Editing a helical minibinder against a RelE/ParE family toxin

A phenylalanine at the very end of the chain is the most distinctive residue of this site on the type II toxin-antitoxin system RelE/ParE family toxin from Embleya hyalina. The site also takes in a sheet face bearing two arginines and a glycine-containing loop.

Target sequence: MSYAVAYAPAAEVELRRLGPDPLRAFERGMGVLARDPYGHGSGPARAGYEDCRDATVADVVIRYEVSKSVLRVTVVRATPSPF

The starting minibinder had 87 residues and met the site with two helices: MAFKPPKNMTKKEKKLIKILKKILHKLLLILIRIYFYLFEVAEEIAEKKGLSEEELKKIKKEIRKFIRVMREKLVKIVDELYELFKQ

Predicted starting complex, target first:
């Protein structure tokens, strides 16, 4: 079972600034995240709220929301990793 | 990875490395929260003061630089802890 991935406008703007190779790597990583959105490498963005999460995916730091009822992950913020 | 364990590890070293990787993972997630928080603060200030997009980008670049330095220091601390507990 895999979650569908959607992007908020702010995240799309930042992702369009990636070149083709970084974007391809990011999309592959989002495929992995979509199979386990609560998995290792992610954590809640706010204490006590499990469904708003932060993670690093390929060299991009994201904030995303998990909507279990519709099996969707929505990336709400994205920015190049400072790491 | 900034944390570089030896290739030929005993069972005890493997357990120690798993624990230290778990600690580092949690610390890096905290850094990500700080990163987004500082971005939110910068965006609020830019909106209130009417800063240009160029001025905001400059501030975000400084925030990114700060977070990178913090990550480097955290990794170094974890490496030192590994050396202490390995004995």
């Amino acid at each position: 079972m895999s979650y569908a991935v959607a992007y908020a406008p702010a995240a799309e703007v930042e992702l369009r600034r990636l070149g083709p190779d970084p974007l391809r790597a990011f999309e592959r990583g989002m495929g992995v995240l979509a199979r386990d959105p609560y998995g290792h490498g992610s954590g809640p963005a706010r204490a006590g709220y499990e469904d708003c999460r932060d993670a690093t995916v390929a060299d991009v730091v994201i904030r995303y929301e998990v909507s279990k009822s519709v099996l969707r992950v929505t990336v709400v913020r994205a920015t190049p990793s400072p790491f | 990875m900034a944390f570089k364990p030896p290739k030929n590890m005993t069972k005890k070293e493997k357990k120690l490395i798993k624990i230290l990787k778990k600690i580092l993972h949690k610390l890096l997630l905290i850094l990500i929260r700080i990163y987004f928080y500082l971005f939110e603060v910068a965006e609020e200030i830019a909106e209130k003061k009417g800063l240009s997009e160029e001025e905001l980008k400059k501030i975000k670049k400084e925030i990114r630089k700060f977070i990178r330095v913090m990550r480097e220091k955290l990794v170094k601390i974890v490496d030192e802890l590994y050396e202490l507990f390995k004995q």

All structures and binding effects described here were computed, not measured. Each step edited the template, meaning the best design up to that point.

The first step, F36Y, was predicted to be damaging. On the binder's first helix, Phe36 had rested against target Asp54, Val61, Ile62, Arg63 and Arg77, and with tyrosine there was no reliable model of the complex. This patch of sheet may have had no room or partner for an added hydroxyl.

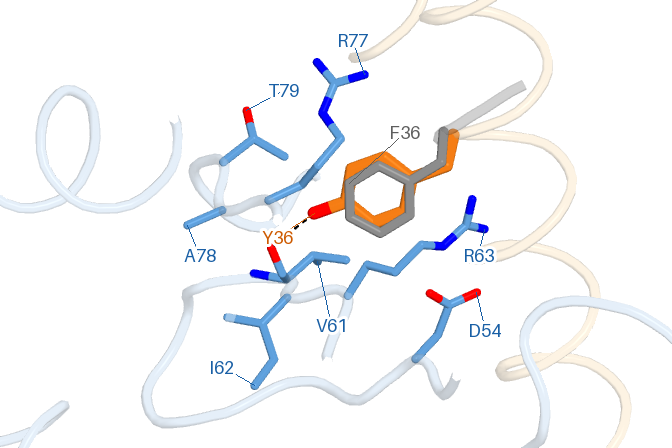
F36Y, with the old side chain gray, the new one orange, and target residues including Asp54, Val61 and Arg63 blue. Throughout, dashed lines are the polar contacts of just the one model drawn; the text follows the consensus of the predictions, so the two can differ.

R33N/K57P/K60L was also predicted to be damaging. Binder Arg33 had hydrogen-bonded to the backbone of target Ala45, while the two second-helix lysines sat near target Arg17 and Arg77. The variant could not be placed with confidence. Shortening residue 33 or putting proline in a helix might have outweighed any relief of charge repulsion.

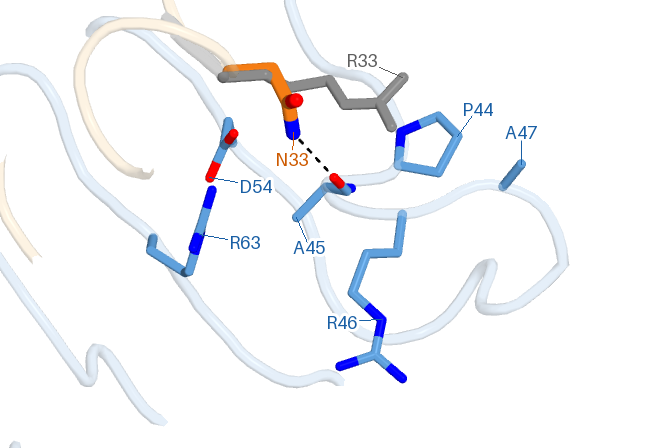
R33N beside target Pro44, Ala45 and Arg46.

Next came M9K/L29T, which was predicted to be damaging and left the binding mode uncertain. Binder Met9 lay in a loop without lasting target contact, whereas Leu29 on the first helix covered target Ser42 and Gly43. That made L29T the likelier cause, though this step did not isolate it.

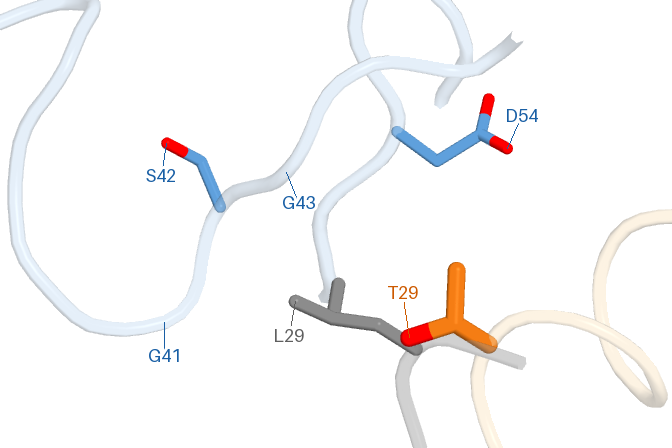
L29T beside target Gly41, Ser42, Gly43 and Asp54.

H25N/I32R was predicted to be damaging. From the first helix, His25 had touched target Gly41, and Ile32 had nestled among target Asp54, Val61 and Phe83. Burying a charge can be costly, but no dependable structure showed whether that happened here.

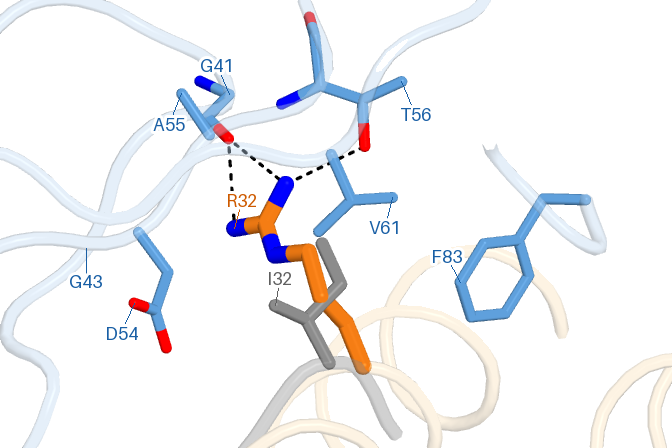
I32R among target Asp54, Thr56, Val61 and Phe83.

The single edit E40Q was predicted to be tolerated. It removed a first-helix salt bridge to target Arg63, while binder Arg33 gained a hydrogen bond to the backbone of target Pro44. The bridge therefore seemed dispensable, but with no net gain the template kept Glu40.

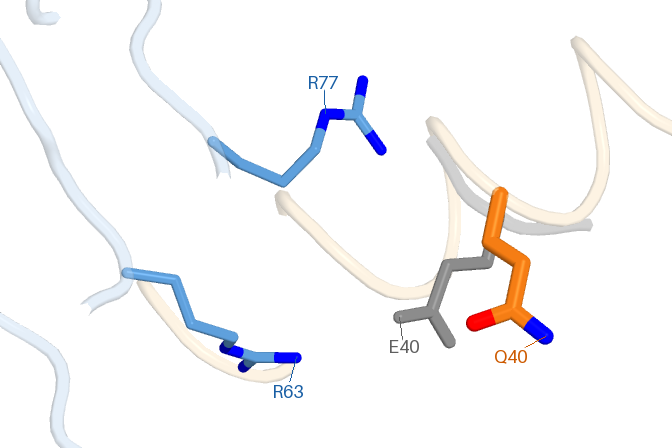
E40Q near target Arg63 and Arg77.

Y35N/E43Q/R64Q was predicted to be damaging, and no convincing complex emerged. Binder Tyr35 had lain across target Val61, Thr79 and Pro82 and hydrogen-bonded to the Pro80 backbone. Binder Glu43 had paired with target Arg77, and binder Arg64 had leaned on target Pro82. Any of these could have mattered.

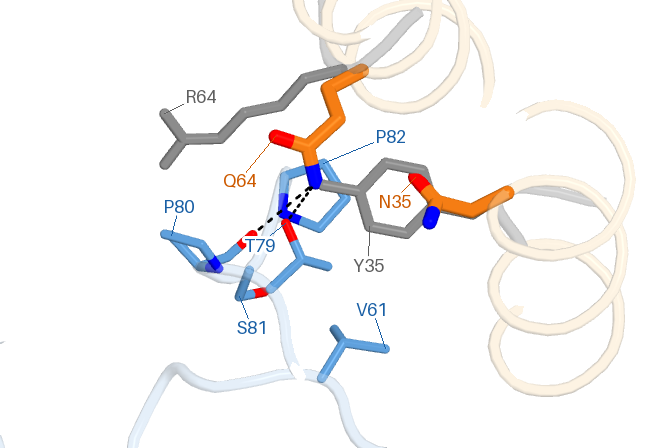
Y35N/R64Q near target Val61, Thr79, Pro80 and Pro82.

The combination R33Y/F39M/R64P was predicted to be damaging as well. The original side chains had touched target Ala45, Thr79 and Pro82, respectively. Proline may have distorted the second helix, but the new complex was too uncertain to interpret. The starting design remained the template.

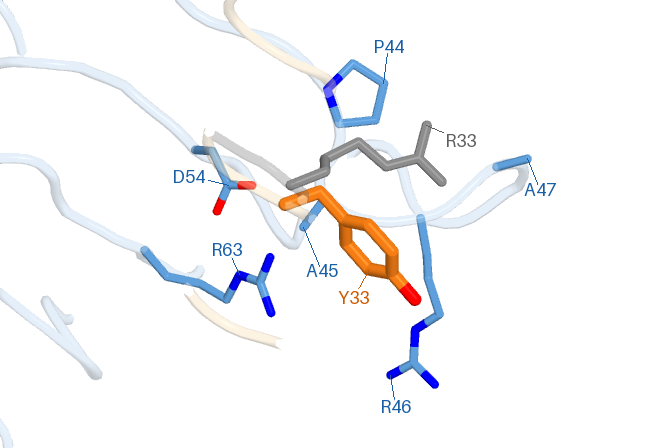
R33Y beside target Pro44, Ala45 and Arg46.

R71Y was predicted to be advantageous and was carried forward. Both arginine and tyrosine reached from the second helix to target Phe83, and an aromatic ring plausibly made the better partner for that phenyl group. A salt bridge also appeared between binder Glu53 and target Arg17.

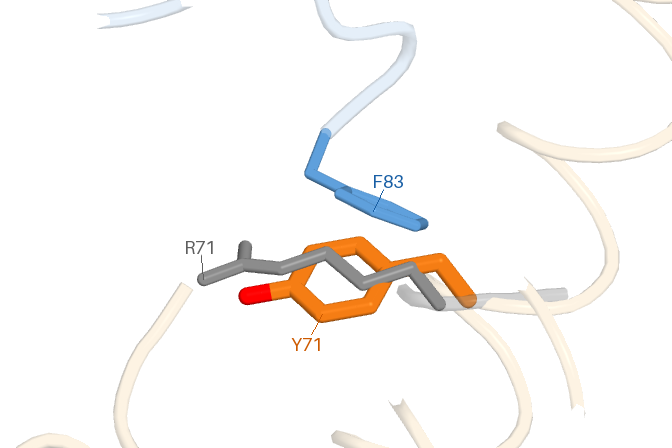
R71Y next to target Phe83.

On the new template, R33Q was predicted to be tolerated and was not kept. Like arginine, glutamine hydrogen-bonded to the backbone of target Pro44 and Ala45, suggesting that this loop needed a donor with enough reach more than a charge. The bridge from binder Glu53 to target Arg17 vanished at no evident cost.

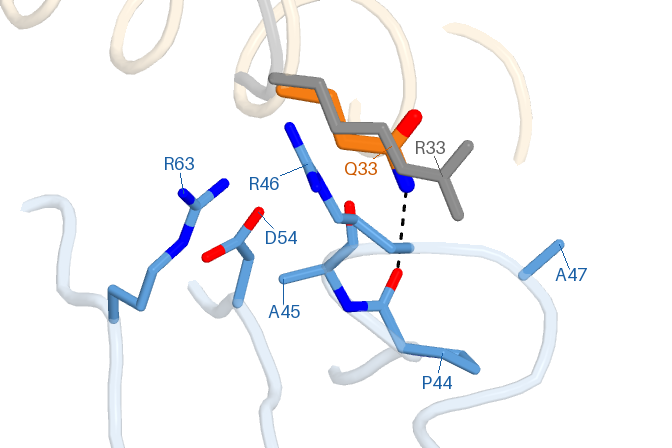
R33Q beside target Pro44, Ala45 and Arg46.

H25N/L28M was predicted to be advantageous, and both first-helix edits entered the template. Asn25 only grazed target Gly41, where histidine had made fuller contact, and Met28 met target Phe83 as leucine had. Binder Ile67 lost its contact with that ring. These contacts did not explain the gain.

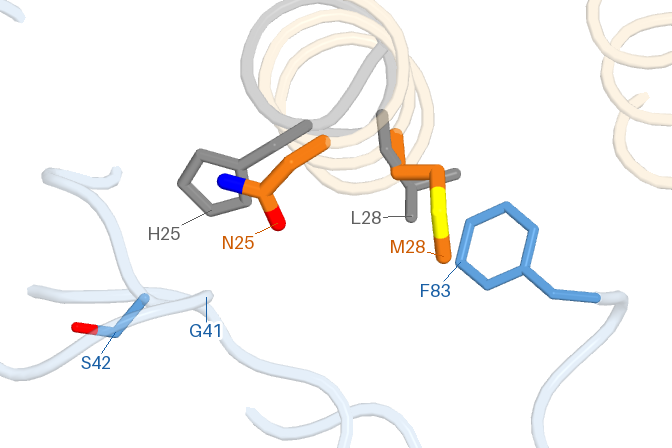
H25N/L28M with target Gly41, Ser42 and Phe83.

The following step, L29T/I45E, was predicted to be severely damaging. Binder Leu29 had covered target Ser42, Gly43 and Asp54, but threonine only brushed Gly41 and Gly43. Binder position 45 had no persistent target contact before or after. On the second helix, Arg64 traded its contacts with target Pro80 and Ser81 for a hydrogen bond to Thr79.

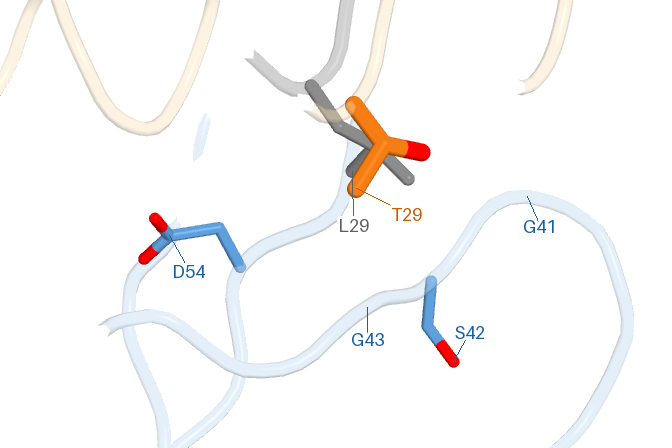
L29T near target Gly41, Ser42, Gly43 and Asp54.

L29T alone was likewise predicted to be severely damaging, so the drop did not require I45E. Threonine held target Gly43 but gave up Ser42 and Asp54, and binder Arg64 shifted as before. New contacts from binder Tyr35 to target Val61 and from binder Ile67 to target Phe83 did not compensate. In this template, the shorter side chain probably left the loop poorly covered.

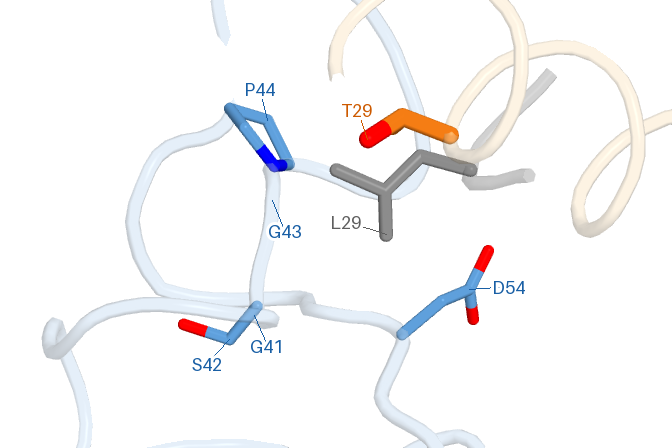
L29T with target Ser42, Gly43, Pro44 and Asp54.

Y71L was predicted to be damaging. Leucine still touched target Phe83, although binder Leu29 lost contact with target Asp54. Hydrophobic character alone apparently could not replace tyrosine's flat ring.

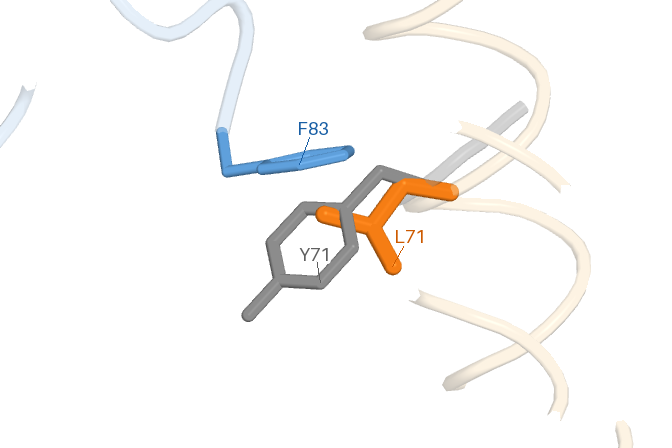
Y71L next to target Phe83.

Y71F was predicted to be tolerated, with the contact to target Phe83 preserved. Taken with the arginine and leucine results, this pointed to the aromatic ring as the useful feature and the hydroxyl as optional. The template retained Tyr71.

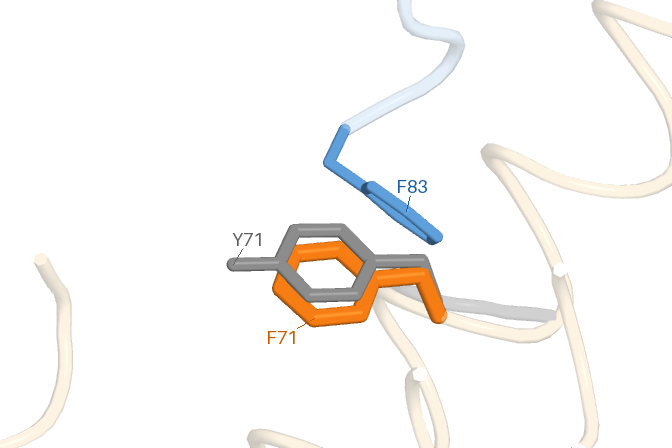
Y71F next to target Phe83.

R64I was predicted to be damaging. Binder Arg64 had lain along target Pro80 and Pro82 and hydrogen-bonded to the backbone of Pro80 and Ser81. Isoleucine scarcely reached Pro82, and its side chain cannot donate hydrogen bonds, which likely accounted for the loss despite a new bond from binder Tyr35 to target Thr79.

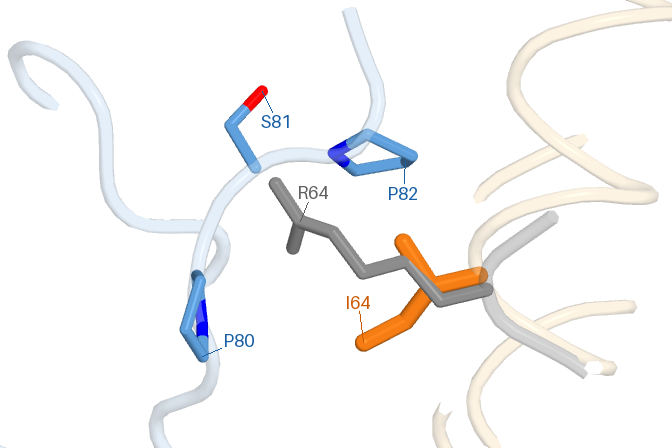
R64I beside target Pro80, Ser81 and Pro82.

L29T/I32R/F39L was predicted to be strongly advantageous and became the template. Binder Arg32 kept isoleucine's contacts with target Asp54, Val61 and Phe83, added Ala55, and hydrogen-bonded to Thr56 and the Gly41 backbone. Binder Thr29 sat on target Gly43 and Pro44, leaving Ser42 and Asp54, while binder Leu39 took over phenylalanine's contact with target Thr79. Nearby, binder Asn25 gained a contact with target His40 and a hydrogen bond to the Gly41 backbone, and binder Arg33 reached target Arg46.

Arginine suits such a mixed pocket because it carries hydrogen-bond donors on a nonpolar stem. Yet I32R had been part of a damaging pair when Leu29 was present, and L29T had been damaging beside Ile32. Positions 29 and 32 are about a helical turn apart, so threonine may have opened space that arginine then filled. That remained an inference, since F39L came along and the template had changed since the earlier I32R step.

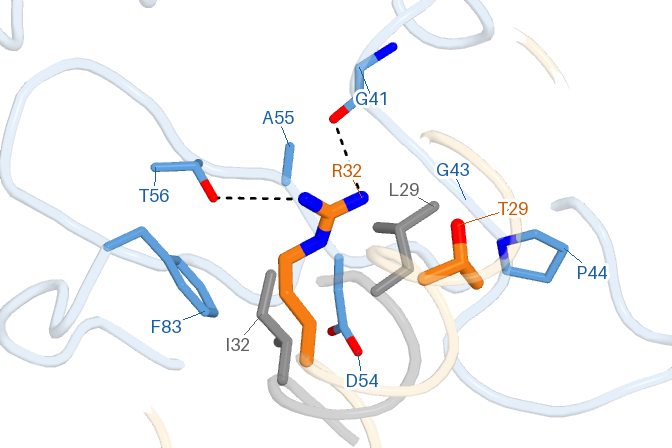
L29T/I32R among target Gly41, Gly43, Pro44, Asp54, Thr56 and Phe83.

R33Q, tried on this template, was again predicted to be tolerated. Glutamine lost the contact with target Arg46 but preserved the backbone hydrogen bonds to Pro44 and Ala45, consistent with those bonds mattering more than charge. The binder kept Arg33.

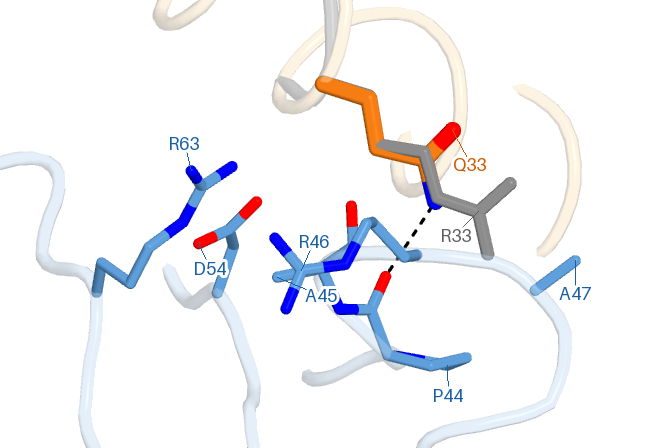
R33Q with target Pro44, Ala45 and Arg46.

The best design overall carried H25N/L28M/L29T/I32R/F39L/R71Y and was predicted to be far better than the start, with a confidently modelled interface: MAFKPPKNMTKKEKKLIKILKKILNKLMTILRRIYFYLLEVAEEIAEKKGLSEEELKKIKKEIRKFIRVMYEKLVKIVDELYELFKQ

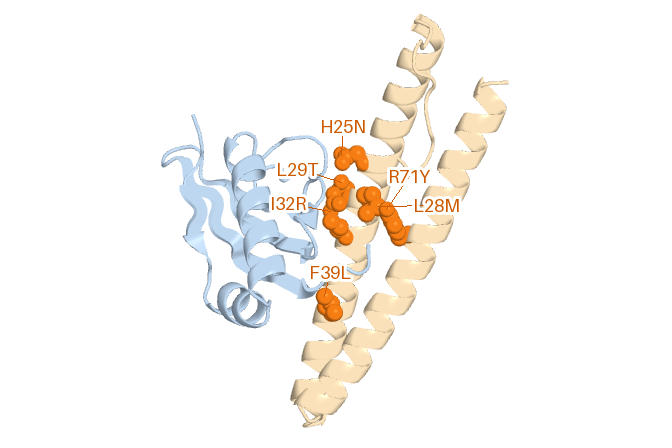
The final complex, with the target pale blue, the binder pale orange, and side chains that differ from the start shown as orange spheres.

For this target, the predictions favored surrounding its terminal Phe83 with an aromatic ring at binder position 71 and the nonpolar side chains of Met28, Leu31 and Ile67. Along the rest of the target's tail, they favored a long hydrogen-bond donor at binder position 64, with binder Tyr35 and Arg68 bonding to backbone nearby. On the sheet, phenylalanine was preferred at binder position 36. Binder Glu40 and Glu43 faced the target's arginines, though glutamine served about as well at 40.

At the target loop from His40 to Arg46, the predictions accepted arginine or glutamine at binder position 33 and most favored Thr29 and Arg32 together, in a design that also had Asn25 and Leu39. They argued against tyrosine at 36, leucine at 71, isoleucine at 64 and especially threonine at 29 while Ile32 remained. Prolines in the second helix also looked risky, although they were only tried alongside other edits.